# Side-chain edits to a minibinder against CheW

The binder covers a patch of the chemotaxis protein CheW, from Gammaproteobacteria, that is built mostly of beta strands, with a little helix and loop alongside. The patch mixes leucine, isoleucine and valine with charged side chains and exposed backbone. All structures and binding effects here are computed, not measured, and may be mistaken.

Target sequence: METALTEHDVASKTALPMQGQVSSESAEEQGVSESADFLSFKLDSELYGVEINDVEEIRVWERPTPIPHAPEFVKGVINLRGMIVPVVDLRCRFGVGRSEYLPSTVVIVLRLKLDESERLMGLVVDAVSDVVSQGQNELYPSVGESLVTPYLQGLLNVGDQVMSLLNTEELLNIERVLGRES

Starting binder sequence: SPPIYTEEVIARVLRERAQEPLDPAAINRYADIFEEARRQAIARGNRRLAKLVRLFGRLFRQVREALQ

In silico complex, binder last:
């Protein structure tokens, strides 16, 4: 069962319809992606995710340097290769309860590329769960409003669970993190 | 010779990690697996796999150091 590559069909336009000699399209459709699109993590029993391309680093939780007068959900700053990066507790920010800072607790450092700059932020989460391929699943909108809603990109079915996919640009919006400190 | 690491193989390793008790021997094994997988991914030009295994490899090394 030899399949012809499509490159020889790209350059020419045959005038007549051809019998299945180019039916190798079935073999090419086997290219369903197994690539990781998202990094999933837990806050309590709920599954969240971010695009893996936005992840700069995953670190074991260690208490950051506190910032005076910061909102309670801002736990402090860390030094990442000379950059000062704020660390935000997502349980606190989303109203999901108190963090316990267990040995499984991690900090996911996200990076947002802007036109001529970049922004970094660490997110404290209960645990990293898995890497997730979107595959043939489609994102769908949430219904209703919650503290998470402003940050949602959409919802995705992952096995028997629903993953809340977060929008990195909204998560790292500096006005929401620092401008609300009073 | 080391096994060939693909995205599917690495995803399976991560799933097995989630179901395995965390102990020093397991952490060392995962750190070694992900370090080798990163070298292979770079050699093959698979930047997505290289990034994936770098992130988890760094995490496992940090856990290993914390367990000393």
């Amino acid at each position: 069962m030899e399949t012809a590559l499509t490159e020889h069909d790209v350059a020419s336009k045959t005038a007549l319809p051809m019998q299945g000699q180019v039916s190798s399209e079935s073999a090419e459709e086997q290219g369903v992606s197994e690539s990781a699109d998202f990094l999933s993590f837990k806050l309590d029993s709920e599954l969240y995710g971010v695009e893996i391309n936005d992840v700069e680093e995953i670190r074991v939780w260690e208490r950051p340097t506190p910032i005076p007068h910061a909102p309670e959900f801002v736990k402090g700053v860390i030094n990442l290769r000379g950059m000062i990066v704020p660390v935000v507790d997502l349980r606190c920010r989303f109203g999901v309860g108190r963090s316990e800072y267990l040995p499984s607790t991690v900090v996911i450092v996200l990076r947002l590329k802007l036109d001529e700059s970049e922004r970094l932020m660490g997110l404290v989460v209960d645990a990293v769960s898995d890497v997730v391929s979107q595959g043939q699943n489609e994102l769908y909108p949430s219904v209703g409003e919650s503290l998470v809603t402003p940050y949602l990109q959409g919802l995705l079915n992952v096995g028997d669970q629903v993953m809340s996919l977060l929008n990195t640009e909204e998560l790292l919006n500096i006005e929401r993190v620092l401008g609300r400190e009073s | 010779s080391p096994p060939i690491y693909t995205e599917e193989v690495i995803a399976r390793v991560l799933r097995e990690r989630a179901q395995e008790p965390l102990d020093p021997a397991a952490i060392n094994r995962y750190a070694d697996i992900f370090e080798e997988a990163r070298r292979q991914a770079i050699a093959r030009g698979n930047r997505r796999l290289a990034k994936l295994v770098r992130l988890f490899g760094r995490l496992f090394r940090q856990v290993r150091e914390a367990l000393q």

The 68-residue binder meets CheW mainly through its third helix, with some help from its first. The starting sequence is the first working design, and each variant is made from and compared with the working design of the moment. Edits carry forward only when predicted binding improves.

## Design 1: E to M at position 7, R to L at position 48

With these edits, predicted binding suffers. Binder R48 forms a salt bridge with target D37 and a hydrogen bond to the backbone of target A36, while binder E7 only grazes target E34, S35 and A36. The variant has no reliable pose. Leucine can make neither of the arginine's bonds, which is the likelier cost.

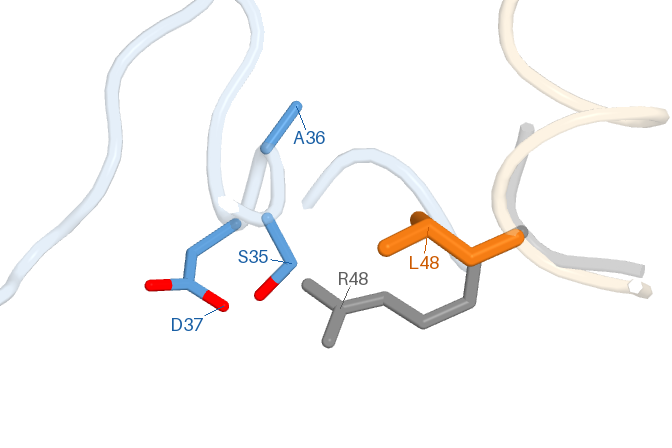
R to L at position 48, overlaid on the earlier pose near target S35, A36 and D37, with the old side chain gray, the new one orange and target residues blue. The close-ups each come from a single predicted structure, whose polar contacts are dashed; a bond that most other predictions lack is treated as absent in the text.

## Design 2: K to Q at position 51, L to D at position 52

The binder's modelled hold on the target loosens sharply. Binder K51 hydrogen-bonds to the backbone of target I52, N53 and V55, and binder L52 rests against target V131. The variant cannot be placed with confidence. Glutamine may not replace lysine's charged tip among the backbone carbonyls, and aspartate would press a charge against a valine.

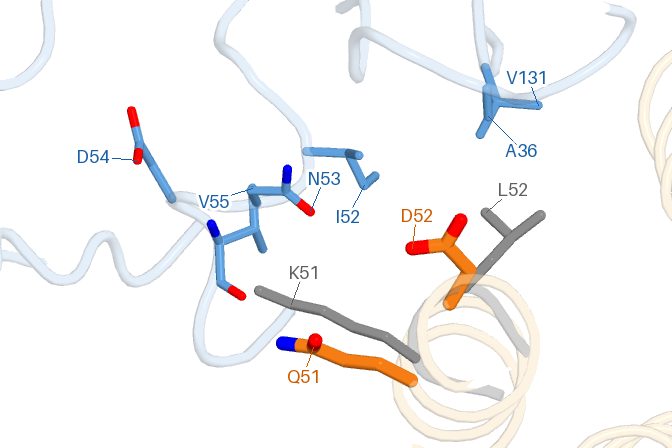
K to Q at position 51 and L to D at position 52, overlaid near target I52, N53, V55 and V131.

## Design 3: K to H at position 51, L to K at position 55

Per the model, this pair greatly impairs recognition of the target. Binder L55 nestles among target I52, V55, E57 and I58, and no dependable pose emerges after the edits. Lysine would bring charge into a largely nonpolar site, while histidine may fall short of the backbone that binder K51 reaches.

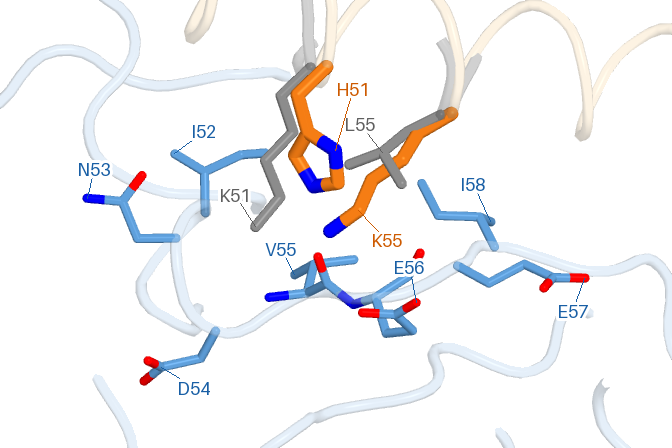
K to H at position 51 and L to K at position 55, overlaid near target I52 through I58.

## Design 4: E to H at position 7, L to H at position 55

In simulations of the complex, this variant is predicted to bind far less favorably than the working design. Its placement is uncertain. Binder E7 is peripheral, so suspicion falls on position 55, where a flat, polar ring probably fits poorly in leucine's place against target I52, V55 and I58.

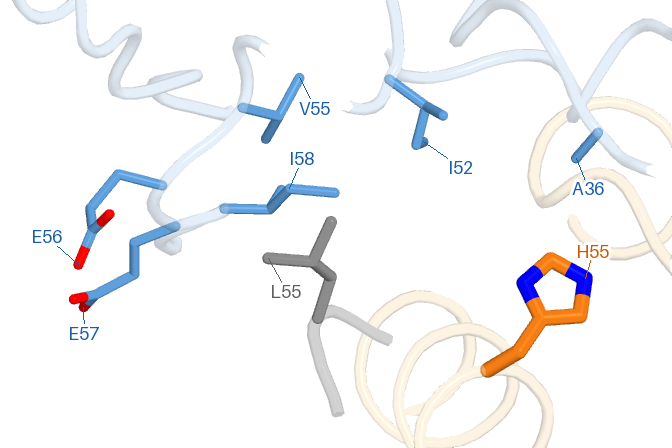
L to H at position 55, overlaid near target I52, V55, E57 and I58.

## Design 5: R to M at position 54, F to V at position 56

Predicted binding suffers badly under these edits. Binder R54 only brushes target E56, but binder F56 spans a hydrophobic cluster of target L39, I58, V128 and V131. The new contacts cannot be read with confidence. Valine is nonpolar too, yet probably too small to cover the same surface.

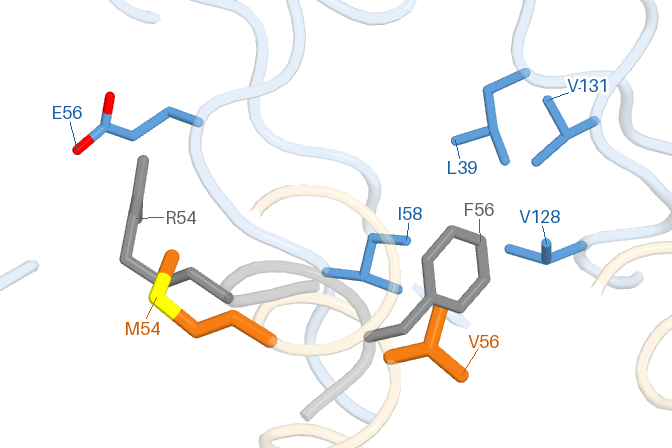
R to M at position 54 and F to V at position 56, with target L39, E56, I58, V128 and V131.

## Design 6: E to D at position 7, Q to E at position 62

With this pair, the computed hold is essentially unchanged. Binder D7 has no lasting contact. The glutamate at binder position 62 keeps glutamine's hydrogen bond to the backbone of target V60, lies against target R59 and V60, and forms a salt bridge with R59. The pose shifts, letting binder R17 bond to the backbone of target V128 and binder L59 meet target V106. The added contacts do not explain the flat result, and the starting sequence remains the working design.

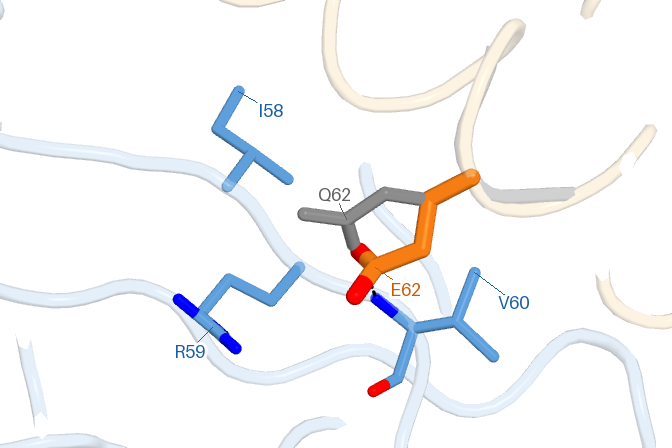
Q to E at position 62 near target I58, R59 and V60, with the old binder overlaid on the new pose.

## Design 7: R to E at position 15, F to L at position 56

The model indicates that these edits severely impair recognition. No trustworthy pose results. Leucine may fill less of the hydrophobic cluster than the ring of binder F56 does. Binder R15 also lightly touches target D130, where a glutamate could be repelled, so either edit may contribute.

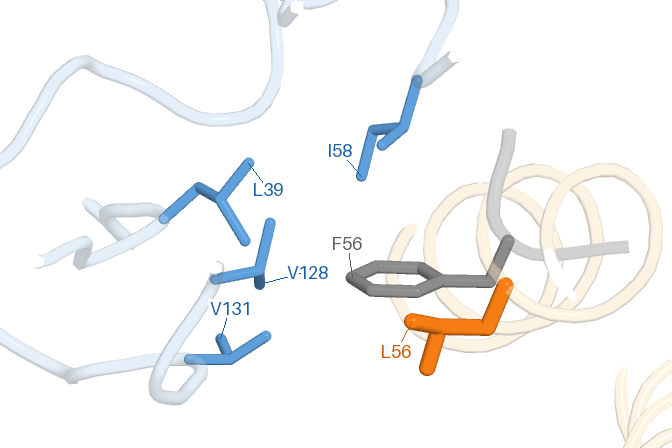
F to L at position 56, with target L39, I58, V128 and V131.

## Design 8: R to M at position 48, Q to R at position 62

The simulated variant is expected to bind much less favorably than the working design. Its pose is unresolved. Methionine is long but uncharged, so it cannot keep the salt bridge to target D37. Arginine in place of binder Q62 might disturb the backbone bond to target V60 and repel target R59.

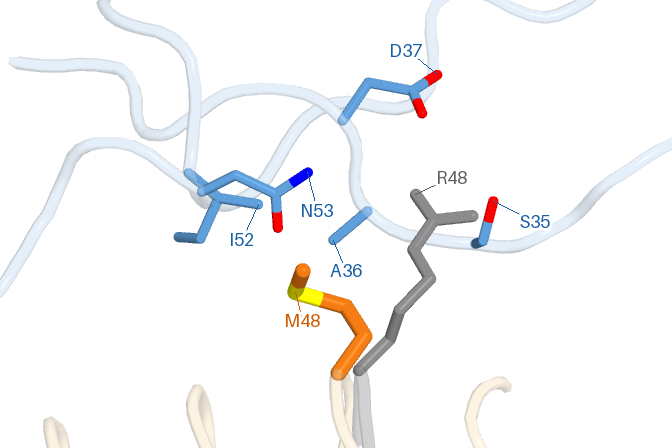
R to M at position 48, overlaid near target S35, A36 and D37.

## Design 9: E to K at position 7, K to V at position 51

For this pair, binding is predicted to suffer. The model finds no convincing placement. The charge reversal at binder position 7 affects only a glancing contact, whereas valine's side chain cannot make any of the hydrogen bonds from binder K51 to the target backbone. That loss is the more plausible cause.

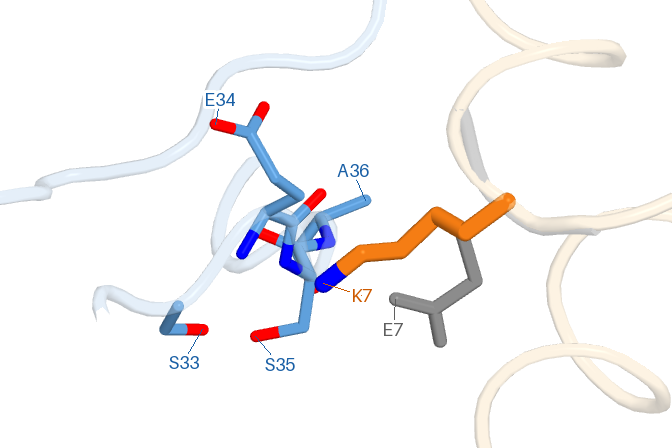
E to K at position 7, overlaid near target S33 through A36.

## Design 10: A to Q at position 66

With this edit, the modelled hold stays about the same. Binder A66 makes no sustained contact, and the longer glutamine reaches target V60. The pose shifts, and binder Q62 also settles against that valine. The extra packing brings no clear benefit, so the edit is not kept.

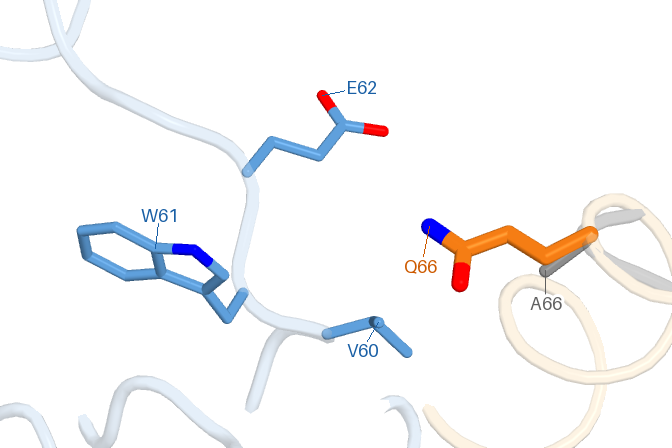
A to Q at position 66 near target V60, W61 and E62, with the old binder overlaid on the new pose.

## Design 11: L to T at position 55, F to T at position 56

Per the model, the two threonines strongly impair recognition. Binder L55 and F56 together cover much of the nonpolar patch and both touch target I58. The variant has no well-defined pose. Short, polar side chains would likely leave this surface poorly filled.

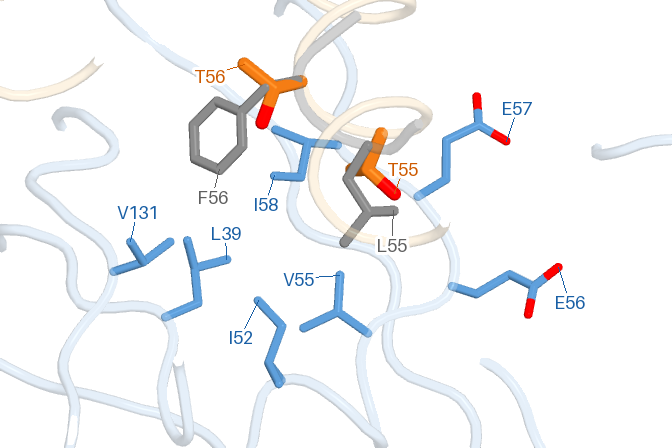
L to T at position 55 and F to T at position 56, overlaid near target L39, I52, V55, I58 and V131.

## Design 12: R to G at position 58, V to R at position 63

In simulation, this variant is predicted to bind more favorably than the working design. Binder R58 lies against target E57 but also near the positive target R81. Glycine gives up the contact and may relieve the repulsion. At binder position 63, valine hardly reaches target V60, while arginine packs against it, presumably through its long carbon stem. The pose shifts, and the two effects cannot be separated. Both edits enter the working design.

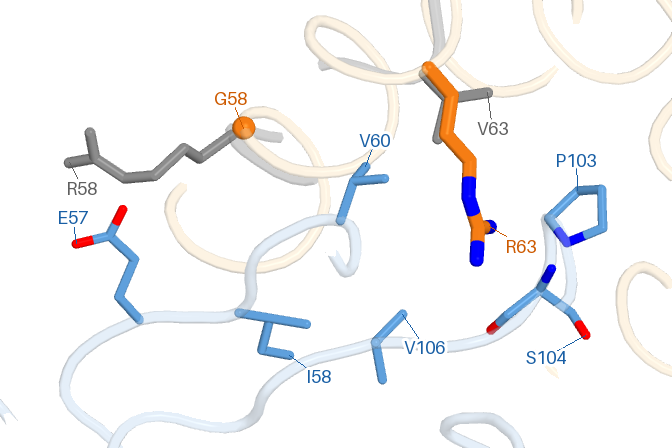
R to G at position 58 and V to R at position 63, with target E57, I58, V60 and V106.

## Design 13: L to H at position 55, Q to E at position 62

Computed binding suffers heavily with these edits. Binder L55 still sits among target I52, V55, E57 and I58, and binder Q62 contacts target R59 and V60. The variant cannot be positioned reliably. Glutamate at position 62 is tolerated in design 6, while histidine at 55 also accompanies the large loss in design 4, which points to disrupted leucine packing.

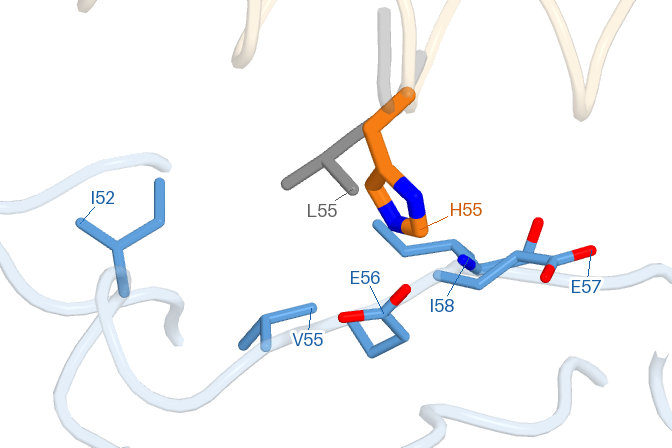
L to H at position 55, overlaid near target I52, V55, E57 and I58.

## Design 14: R to K at position 54, F to D at position 56

The predicted hold loosens drastically. In the working design, binder R54 hydrogen-bonds to the backbone of target E56, and binder F56 contacts target L39, I58 and V128. No clear pose survives the edits. Lysine retains a charge and a hydrogen-bond donor, so a small, charged aspartate facing the hydrophobic cluster is the likelier problem.

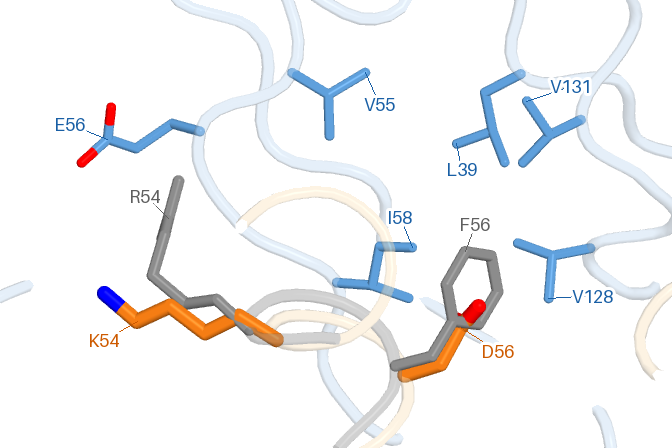
R to K at position 54 and F to D at position 56, overlaid near target L39, E56, I58 and V128.

## Design 15: R to M at position 48, L to Y at position 55

According to the model, this pair greatly impairs recognition. The bound arrangement is uncertain. Methionine again forfeits the salt bridge to target D37, and tyrosine may be too bulky for the space that binder L55 fills. Either could account for the loss.

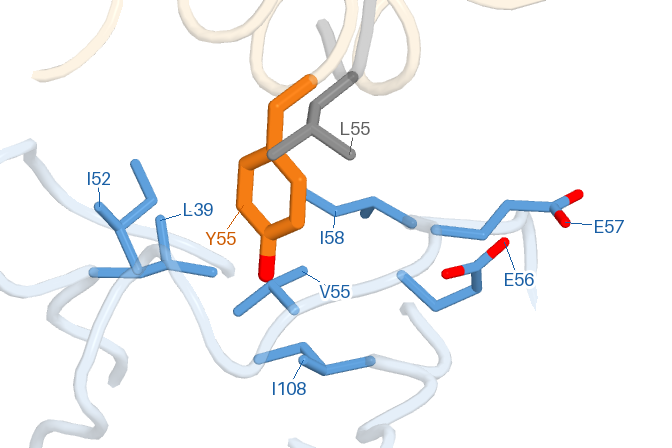
L to Y at position 55, overlaid near target L39, I52, V55 and I58.

## Design 16: A to Q at position 66

In the simulated complex, this variant is predicted to bind far more favorably than the working design. Glutamine again packs against target V60, where alanine has no stable contact. Elsewhere, binder R17 gains a hydrogen bond to the backbone of target S129, and binder F56 regains contact with target V131. The edit joins the working design.

The same edit is neutral in design 10, and the backgrounds differ only at binder positions 58 and 63. Those changes may seat the helix so that the glutamine supports contacts across the interface.

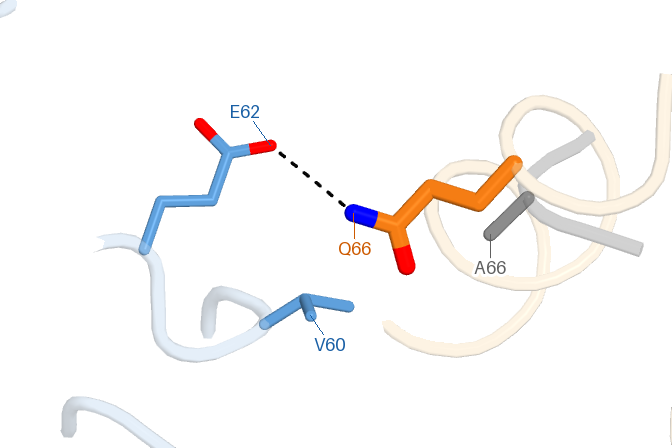
A to Q at position 66, with target V60 and E62.

## Design 17: R to V at position 15, L to I at position 52

With these edits, predicted binding improves. Binder position 15 only skims target D130, before and after. Binder L52 touches target I52 and V131, while the new isoleucine keeps only V131. Binder R48 adds packing against target D37, and binder F56 loses target V131. These small exchanges do not clearly explain the gain. Both edits carry forward.

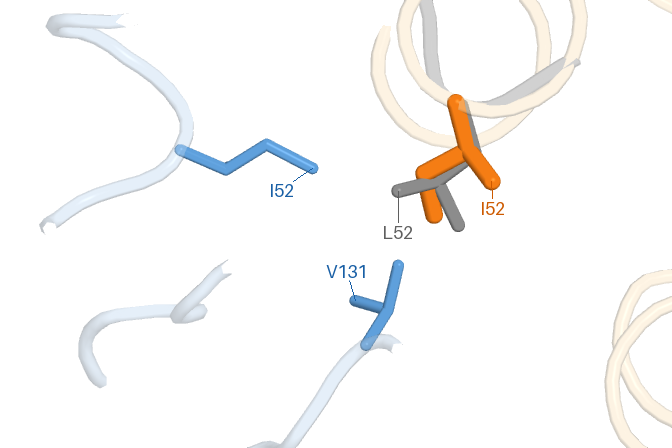
L to I at binder position 52, with target I52 and V131.

## The final design

Design 17 is the best overall and is predicted to bind far better than the start. It carries R to V at position 15, L to I at position 52, R to G at position 58, V to R at position 63 and A to Q at position 66.

Final binder sequence: SPPIYTEEVIARVLVERAQEPLDPAAINRYADIFEEARRQAIARGNRRLAKIVRLFGGLFRQRREQLQ

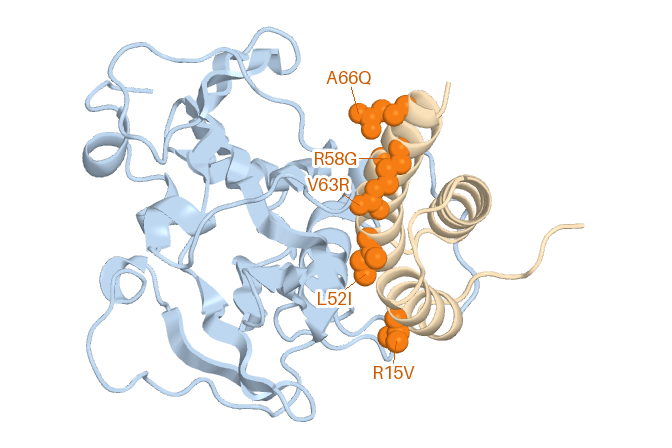
The whole final complex, with the target pale blue, the binder pale orange and side chains that differ from the start as orange spheres.

## What CheW wants from a binder

The predictions favor a closely fitted hydrophobic center on the third helix: leucine at binder position 55 against target I52, V55, E57 and I58, and phenylalanine at 56 against target L39 and V128. Every design replacing either fares far worse, though always with a second edit present. Around them, aliphatic side chains extend the packing, with binder L14 and I52 on target V131, binder L59 on target I58, V60 and V106, and binder L22 on target P103 and S104.

At the rim, the predictions favor long polar side chains, many of them bonding to the target's backbone. Binder R48 pairs with target D37, and binder K51 bonds to the backbone of target I52 and V55. Further backbone bonds run from binder R17 to target V128 and S129, from binder R54 to target E56, and from binder Q62 to target I58 and V60.

Glutamine at binder position 66, which touches target V60 and hydrogen-bonds to target E62, is favored once binder G58 and R63 are present. A neutral edit can therefore be worth retesting after its neighbors change.

The predictions argue against polar, charged or differently sized replacements at binder positions 55 and 56, against giving up R48 or K51, and more tentatively against an acid at position 52 or a positive charge near target R81.